# Single changes to a nanobody against an Allokutzneria DUF3558 domain-containing protein

Target, a DUF3558 domain-containing protein from Allokutzneria: MPDHPVRRLGLIAVVLAVAITGCTTSQAGTAIPQDTITEVARPAATTTRRADRPRELKLDNIRPCELLTPAQRQELKIDQPFKELTEYNFNAPVCDFHSNPETASIVFVVLLDRDADFFAPGKLAAETRAIRVLGFPAFEAHVKQGKPGNEGCSVNVGVADGQVLRTQYVEQGRYKDPLSHEELCRRATRNAEIAVGNLLARG

Starting nanobody, numbered sequentially rather than by an antibody scheme: EVQLQASGGGLVQAGGSLRLSCAASRSLLTSFANGWYRQAPGKQRELVASISSRGNTYYPDSVKGRFAISRDNAENTVYLQMNSLKPEDTAVYYCNTLVFMDIEFWGQGTQVTVSS

The predicted pose of the binder on its target:
């Protein structure tokens, strides 16, 4: 697997500082005061996400591999055994759902020790924007650089105080038909909507 | 979350050697990559070495052959061996860990000063 040295410029001397449509998943992608999250959109500074959510969806007892139903796994062409692991830097449970037909993985991470603003623009080695996932504040991030066929996009949903559901859609050697950044992020957002929807249905 | 502590800097004469250490508070086994960077006064921070989870290394031409990065997973520590030091290597050196392709954790810097 090709490894990417950190290709971000260390950034400006000051670590760059520190800098919110429908009733369902259509809450994604717009900033609350200005509905222009696109490249012409205002800086994420206009985004607010603290207690501005439909309810608290606590993740304390959620195993990430339970976030897709069998029917959803089949629809998403998940055809490999689930890979369940702990990511040690976060001490966070992870589930990796792999699809050979899509040459990609859907990854869920349960974060119990941070708010979604950890993932706000300027915080990641990625270009980010504020969106909504079923009314929950979230941040969508795509890698500013990468190798086509091995890129991904993440969506980090603030589901409760101090808790984030992170979703990734990651290509795993899709060299013949690499996806655009837009499509990677569309798929990551859709999968976040599915997972959050399942959490909401549990009660 | 992981915390990184860089150490081992100091004053050394040109031609000398120094080894920097970056101790992590958690296992580095699931890290995507680790790197060493430096920033001289008035300059941008620049990468001087990186190592992937699979052990692949990268060095820019300015240090290639003189610097070596390594990682000890049992000690959760990343090292930078610096040999044949030159005054232009004088800088604050920083280490980082890259997680999930887009999340960086940074250590505090350690000063390296190379006297002529």
């Amino acid at each position: 697997m090709p490894d990417h040295p950190v290709r971000r410029l260390g950034l400006i001397a000051v670590v760059l500082a520190v800098a919110i449509t429908g009733c369902t998943t259509s809450q994604a992608g717009t900033a609350i005061p200005q509905d222009t999250i696109t490249e012409v959109a205002r800086p994420a500074a206009t985004t607010t996400r603290r207690a501005d959510r439909p309810r608290e969806l606590k993740l304390d007892n959620i195993r990430p591999c339970e976030l897709l139903t069998p029917a959803q796994r089949q629809e998403l062409k998940i055809d490999q055994p689930f890979k369940e692991l702990t990511e040690y830097n976060f001490n966070a449970p992870v589930c990796d759902f792999h699809s050979n037909p899509e040459t990609a993985s859907i990854v869920f991470v349960v974060l119990l020790d941070r708010d979604a603003d950890f993932f706000a623009p300027g915080k990641l080695a990625a270009e980010t924007r504020a969106i909504r996932v079923l009314g929950f504040p979230a941040f969508e991030a795509h890698v500013k650089q990468g190798k086509p066929g091995n890129e991904g996009c993440s969506v980090n949903v603030g589901v409760a105080d101090g808790q984030v559901l992170r979703t990734q859609y990651v290509e795993q050697g899709r060299y013949k038909d690499p996806l655009s950044h837009e499509e990677l992020c569309r798929r990551a957002t859709r999968n976040a909507e599915i997972a959050v929807g399942n959490l909401l249905a549990r009660g | 979350e992981v915390q990184l502590q860089a150490s081992g800097g100091g004053l050394v004469q040109a031609g000398g050697s120094l080894r920097l250490s970056c101790a992590a508070s958690r296992s580095l086994l699931t890290s995507f990559a680790n790197g060493w960077y430096r920033q001289a006064p008035g300059k941008q921070r620049e990468l001087v070495a990186s190592i992937s989870s699979r052990g692949n290394t990268y060095y820019p031409d300015s240090v290639k052959g003189r610097f070596a990065i390594s990682r000890d997973n049992a000690e959760n520590t990343v090292y930078l061996q610096m040999n044949s030091l030159k005054p232009e290597d004088t800088a604050v050196y920083y280490c980082n860990t890259l997680v999930f392709m887009d999340i960086e954790f940074w250590g505090q810097g350690t000063q390296v000063t190379v006297s002529s």

All structures and binding effects described here were computed, and none is an experimental measurement.

## E104L

The change E104L, in CDR3 of the starting nanobody, was predicted to be deleterious. The glutamate had rested against target A125, whereas the leucine mutant could not be placed on the target with confidence. With no reliable structure, the contacts could not explain the loss. The starting design remained the running best.

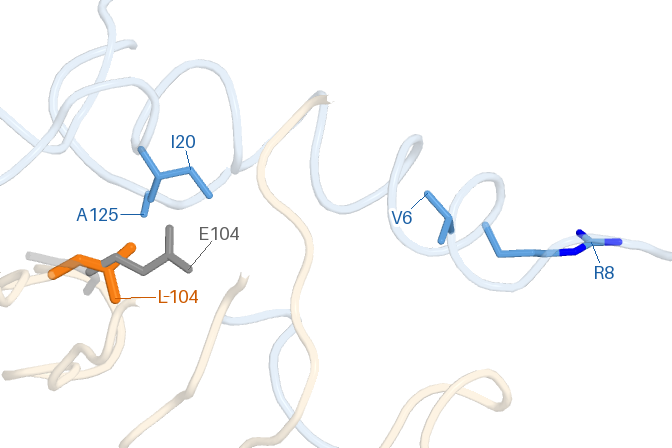
Binder change E104L near target A125, with the old side chain in gray, the new one in orange and target residues in blue. The close-ups each come from a single predicted structure, whose polar contacts are dashed; the discussion ignores those that don't recur across predictions.

## F32Y

Predicted affinity rose with F32Y, in CDR1. The phenylalanine had made no consistent contact with the target, and the tyrosine only grazed target N150. However, the nanobody shifted, bringing its M101 against target V170 and its I103 against target F119. The gain may have come from this repositioning more than from the added hydroxyl directly. This mutant became the running best.

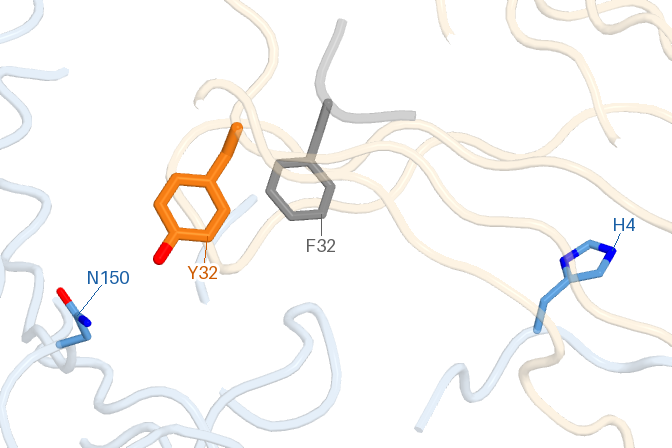
Binder change F32Y, shown with target N150.

## L98E

L98E, in CDR3, was predicted to be beneficial. The leucine had lacked a stable partner on the target, while the glutamate lay against target K147 and formed a salt bridge with it. As the binding position adjusted, binder A33 and S50 also met that lysine, and framework Y37 hydrogen-bonded to it.

Binder T30 lost its contacts with target Y88, and binder S31 its hydrogen bond to target N89. Enclosing the lysine and pairing its charge apparently outweighed these losses. The running best now carried F32Y/L98E.

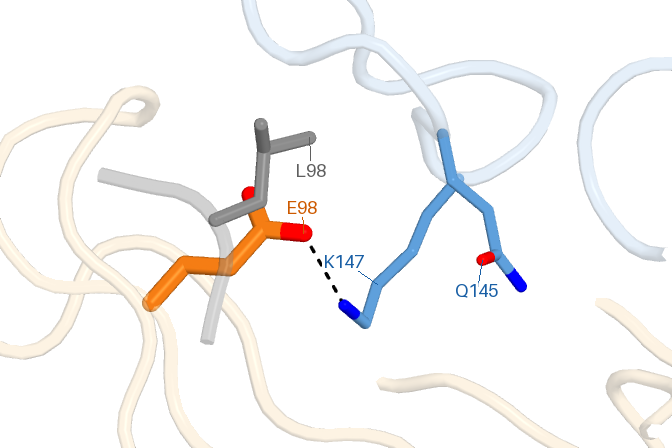
Binder change L98E, shown with target Q145 and K147.

## E98R

Reversing the charge at the same position, E98R, lowered predicted affinity. The salt bridge to target K147 disappeared, the arginine merely brushed target Q145, and the nanobody adopted a different orientation. Neither leucine nor arginine could complement a lysine, which suggested that negative charge was the useful property here. E98 was retained.

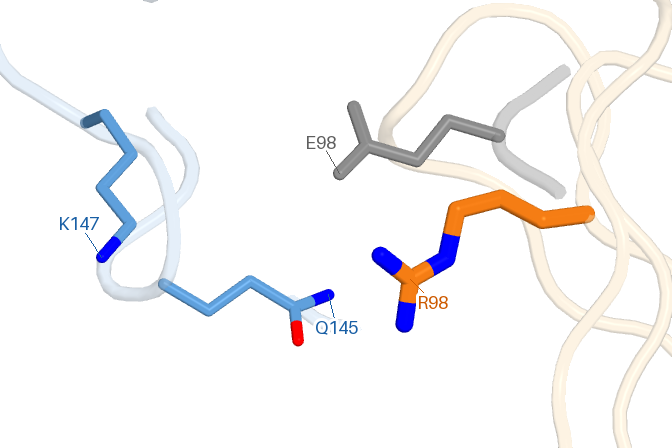
Binder change E98R beside target Q145 and K147.

## I103T

The CDR3 mutant I103T was less likely to bind, by the model, than the running best. Isoleucine had nestled against target F90 and L124. Threonine lost F90 and made only marginal contact with target L124 and V143, in a shifted complex. The smaller, more polar side chain probably covered this hydrophobic patch less well, and the change was dropped.

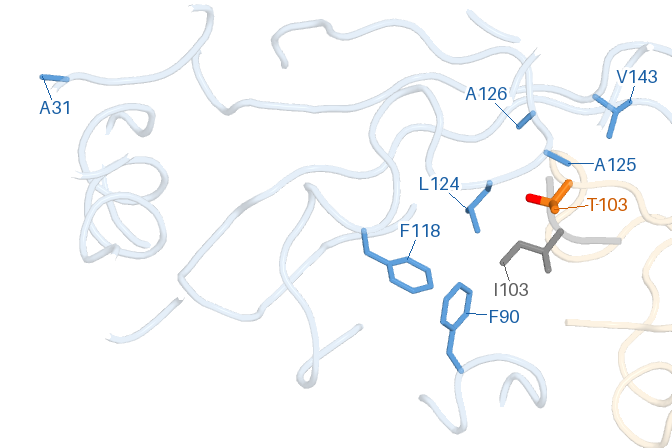
Binder change I103T among target F90, F118, L124 and V143.

## F100R

Predicted affinity fell when F100R was introduced into CDR3. The phenyl ring had sat against target E87, F90, V109 and R166, while the residue's backbone hydrogen-bonded to R166. Arginine kept that bond and the F90 contact, reached target N89 and added a backbone hydrogen bond to target Q168. It lost E87 and V109, however, and placed a positive charge close to R166.

The nanobody also moved, exchanging several CDR1 contacts and gaining a backbone hydrogen bond from its N56 to target Y175. Poorer nonpolar packing, perhaps compounded by charge repulsion, was a plausible cause of the decline. F100 stayed.

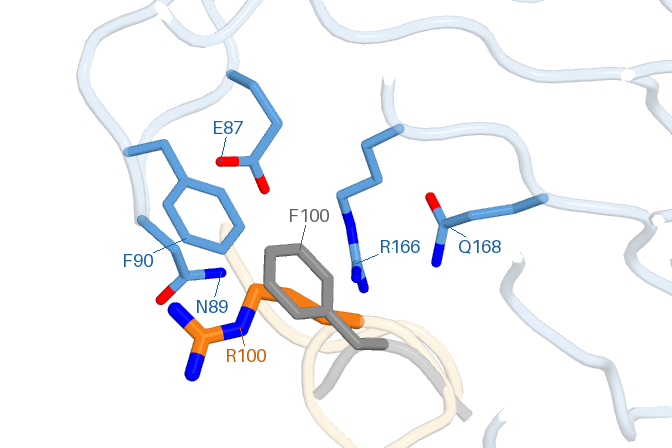
Binder change F100R with target E87, N89, F90, R166 and Q168, the earlier binder superimposed on the new pose.

## F100Q

F100Q, an uncharged polar replacement at that site, was predicted to be damaging. Glutamine hydrogen-bonded to target E87, and its backbone bonded to target R166 and Q168. In the shifted complex, binder N56 again bonded to target Y175. Contact with target F90 and V109 was lost.

Because this mutant declined without a like charge, repulsion alone could not account for both results at position 100. Both replacements gave up the ring and its contact with V109, and extra hydrogen bonds apparently did not compensate. The running best was unchanged.

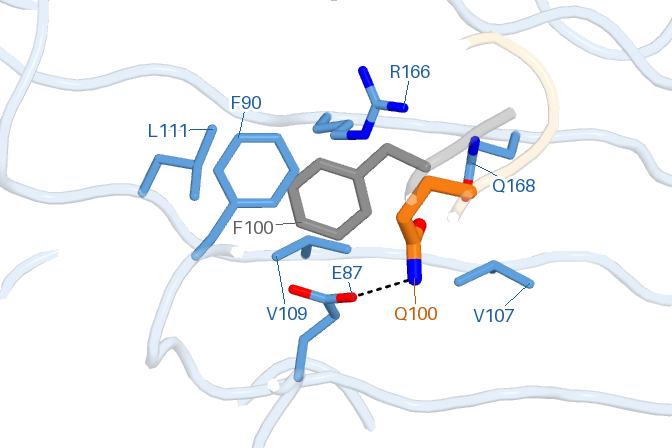
Binder change F100Q among target E87, F90, V109, R166 and Q168.

## D102Y

With D102Y, in CDR3, predicted affinity was far lower. The aspartate had formed a hydrogen bond with target S154 and a salt bridge with target R166. No dependable binding arrangement emerged for the mutant, so the tyrosine's contacts could not be assessed. Removing the charge partner of R166 was a likely cause, although the bulky ring may have contributed. The change was discarded.

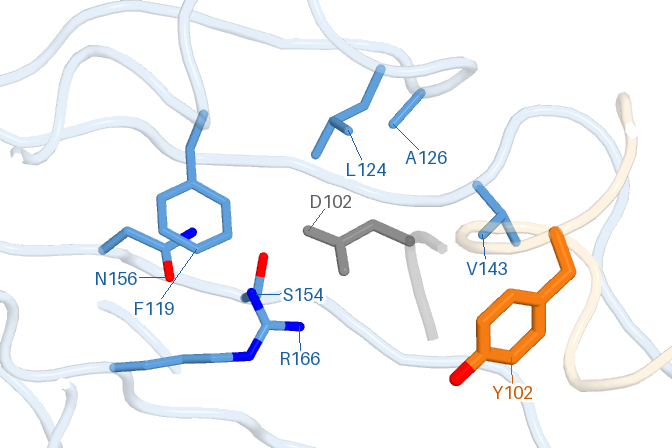
Binder change D102Y near target L124, S154 and R166, with the mutant superimposed on the earlier design's pose.

## M101L

The CDR3 change M101L was predicted to be neutral. Methionine had contacted target G152 and V170. Leucine kept both and added target C153 and Q168, while binder V99 came against target E87. The site seemed to accept either of these similarly sized hydrophobic residues, and the added contacts brought no evident benefit. The running best kept M101.

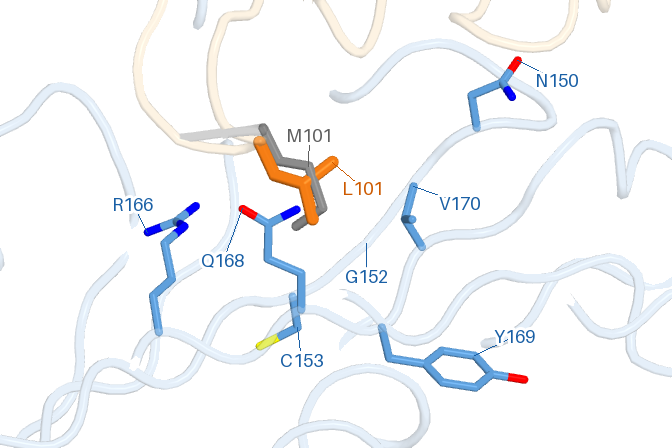
Binder change M101L beside target G152, C153, Q168 and V170.

## R54I

R54I, in CDR2, reduced predicted affinity. The arginine had formed a salt bridge with target D96, hydrogen-bonded to target H98 and lain along H98 and target Q172. Isoleucine preserved only the contact with Q172. A short, nonpolar side chain presumably lacked both the reach and the chemistry to engage the other residues, and it was not carried forward.

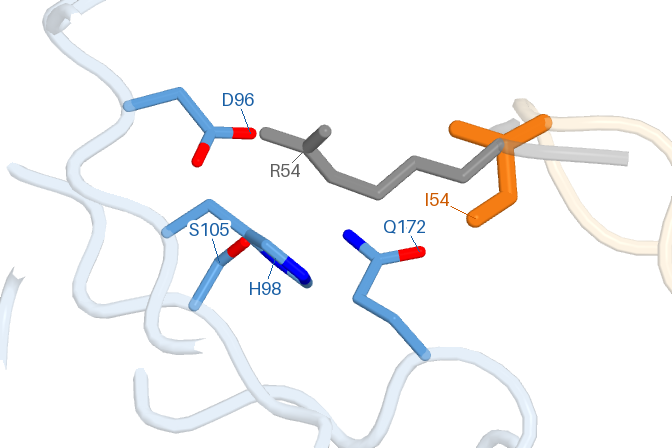
Binder change R54I, shown with target D96, H98 and Q172.

## Y58S

The CDR2 mutant Y58S was much less likely to bind, by the model. Tyrosine had packed against target P148 and Y175, whereas serine touched only Y175. Aromatic rings often stack favorably on proline, so the loss of that surface offered a reasonable explanation. Y58 was retained.

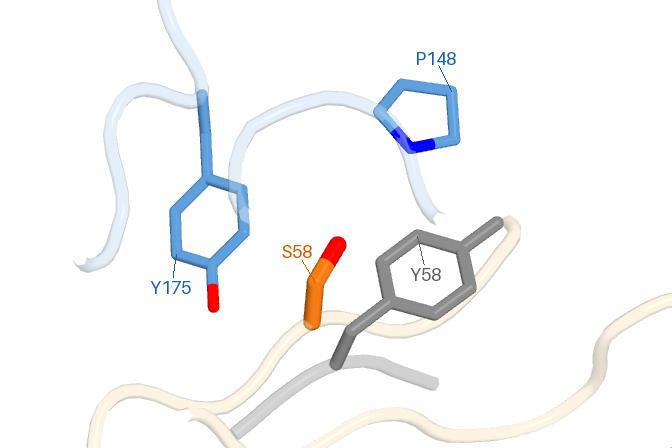
Binder change Y58S next to target P148 and Y175.

## I103W

Enlarging CDR3 position 103 through I103W was predicted to be deleterious. Tryptophan kept the isoleucine's contact with target L124 but exchanged target F90 for F118, and the nanobody shifted. Both the smaller threonine and the larger tryptophan had thus lost F90, suggesting that fit mattered here as well as hydrophobicity. The running best kept I103.

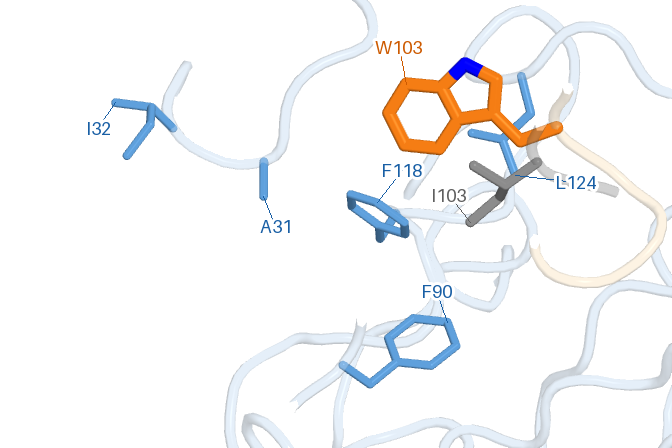
Binder change I103W among target F90, F118 and L124.

## D102S

Predicted affinity fell sharply with D102S, in CDR3. The aspartate's bonds to target S154 and R166 gave way to a complex that could not be modelled reliably. Since serine is small, excess bulk could not explain both this result and that of D102Y. The shared loss of the carboxylate was the simpler inference, and this change was also set aside.

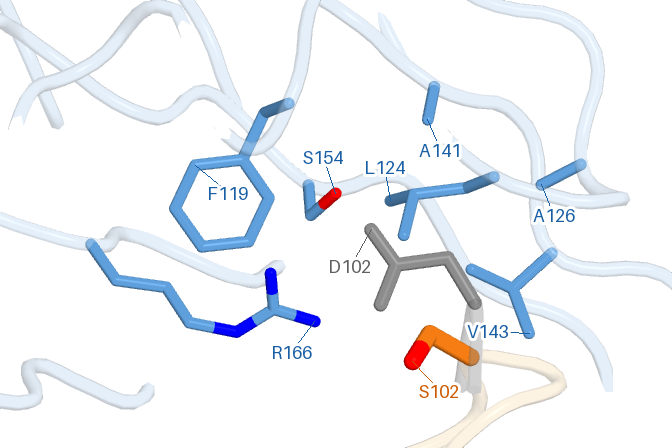
Binder change D102S near target L124, S154 and R166.

## R54N

R54N, in CDR2, was predicted to be strongly damaging. Like isoleucine, asparagine contacted only target Q172 and lost the arginine's interactions with target D96 and H98. Polarity without length or charge therefore seemed insufficient. The contacts did not explain why asparagine fared worse than isoleucine. R54 remained in the running best.

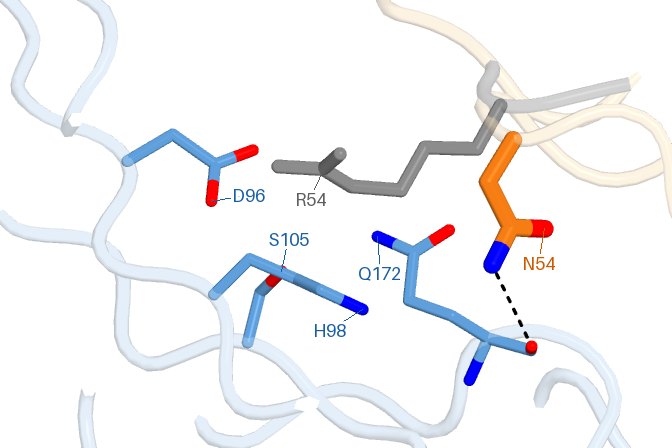
Binder change R54N, shown with target D96, H98 and Q172.

## S50G

For S50G, in CDR2, predicted affinity was lower. Serine had packed against target K147, which glycine scarcely reached, and binder E98 also lost its packing against that lysine. The small side chain may have helped hold K147 in place, although glycine's greater backbone flexibility could also have mattered. S50 was kept.

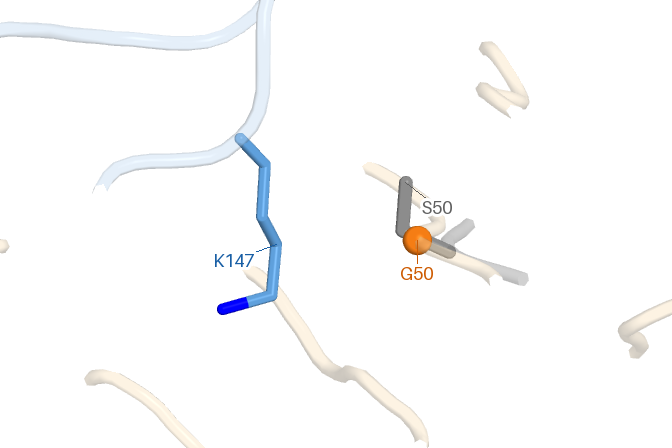
Binder change S50G next to target K147.

## D102E

D102E, in CDR3, raised predicted affinity substantially. Glutamate preserved the hydrogen bond to target S154 and the salt bridge with target R166, and it added packing against target L124 and A126. Unlike tyrosine and serine, it kept the carboxylate, while its extra methylene apparently allowed a better fit.

The nanobody shifted as well. Binder Y32 hydrogen-bonded to the backbone of target G152, the backbone of binder V2 bonded to target N89, and binder T30 met target L85. Around target K147, binder A33 and E98 lost packing and binder N96 lost a hydrogen bond. The benefit may therefore have been spread across the interface. The running best became F32Y/L98E/D102E.

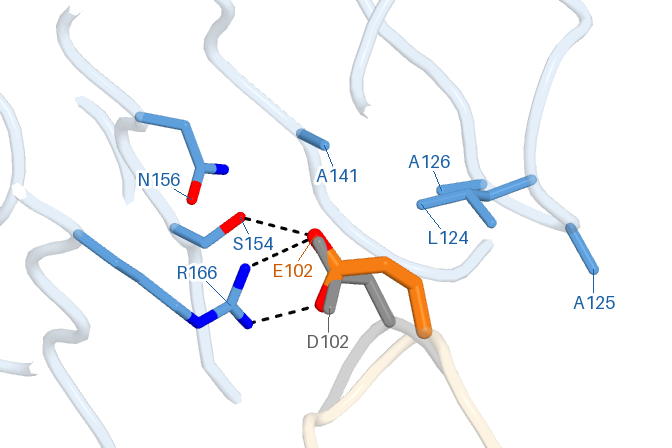
Binder change D102E among target L124, A126, S154 and R166.

## R54Y

The CDR2 mutant R54Y had lower predicted affinity than the updated running best. In that design, arginine hydrogen-bonded to target H98 and lay against H98 and target Q172, though it no longer formed a salt bridge with target D96. Tyrosine kept the packing, extended it to target K83 and D96, and hydrogen-bonded to D96 instead of H98.

Elsewhere, binder T30 bonded to target E87 and binder A33 regained target K147, but binder N56 lost its hydrogen bond to Q172. These exchanges did not clearly explain the decline, although every replacement of R54 had lacked the hydrogen bond to H98. The change was not kept.

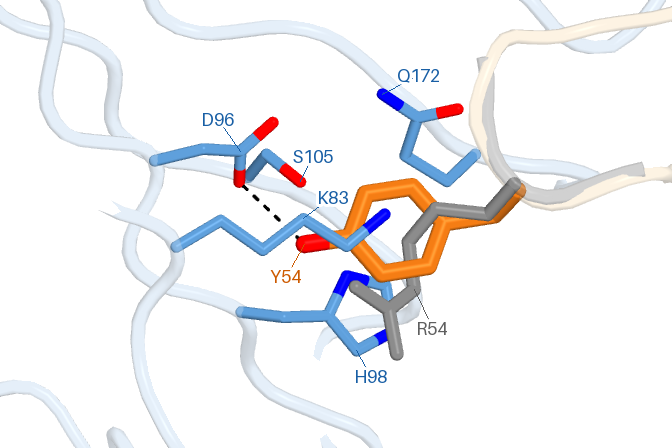
Binder change R54Y with target K83, D96, H98 and Q172, the earlier binder superimposed on the new pose.

## Final design

The best design overall carried F32Y/L98E/D102E. Its predicted affinity was far higher than that of the starting nanobody, and its interface was modelled with confidence.

Final sequence: EVQLQASGGGLVQAGGSLRLSCAASRSLLTSYANGWYRQAPGKQRELVASISSRGNTYYPDSVKGRFAISRDNAENTVYLQMNSLKPEDTAVYYCNTEVFMEIEFWGQGTQVTVSS

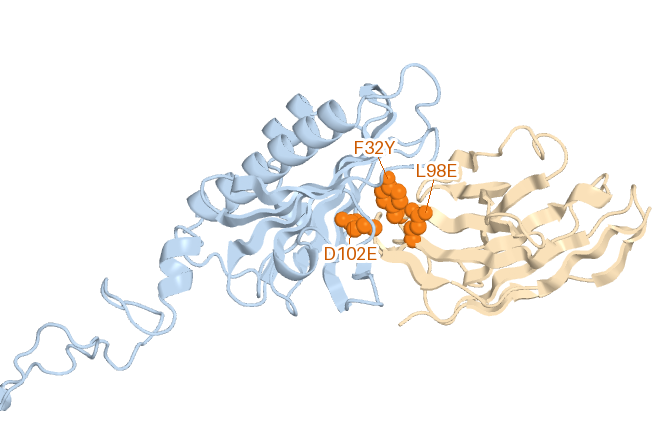
The final complex, with the target in pale blue, the binder in pale orange and the side chains changed by F32Y/L98E/D102E as orange spheres.

## What the predictions favored against this target

The predictions favored acidic CDR3 residues opposite the target's basic side chains. Binder position 102 needed a carboxylate for target R166 and S154, preferably glutamate, which also reached target L124 and A126. Binder E98 paired with target K147, which was further held by binder Y37, L47 and S50.

Between and beside these charges, the model preferred well-fitted hydrophobic residues. Binder F100 covered target F90, V109 and L111, and binder I103 met target F90, F118 and L124. Position 101 accepted methionine or leucine against target G152.

Outside CDR3, the favored binder residues were tyrosine at 32, whose final hydrogen bonds went to the backbone of target N150 and G152, arginine at 54 against target H98 and Q172, and tyrosine at 58 against target P148.

The predictions argued against removing the negative charge at binder position 102, reversing it at 98, placing polar residues at 100, making 103 smaller or much larger, replacing R54, or trimming S50 or Y58. Leucine at 104 was also disfavored, for reasons the contacts left open. Additional contacts alone did not ensure higher predicted affinity, particularly when they replaced an existing hydrophobic fit.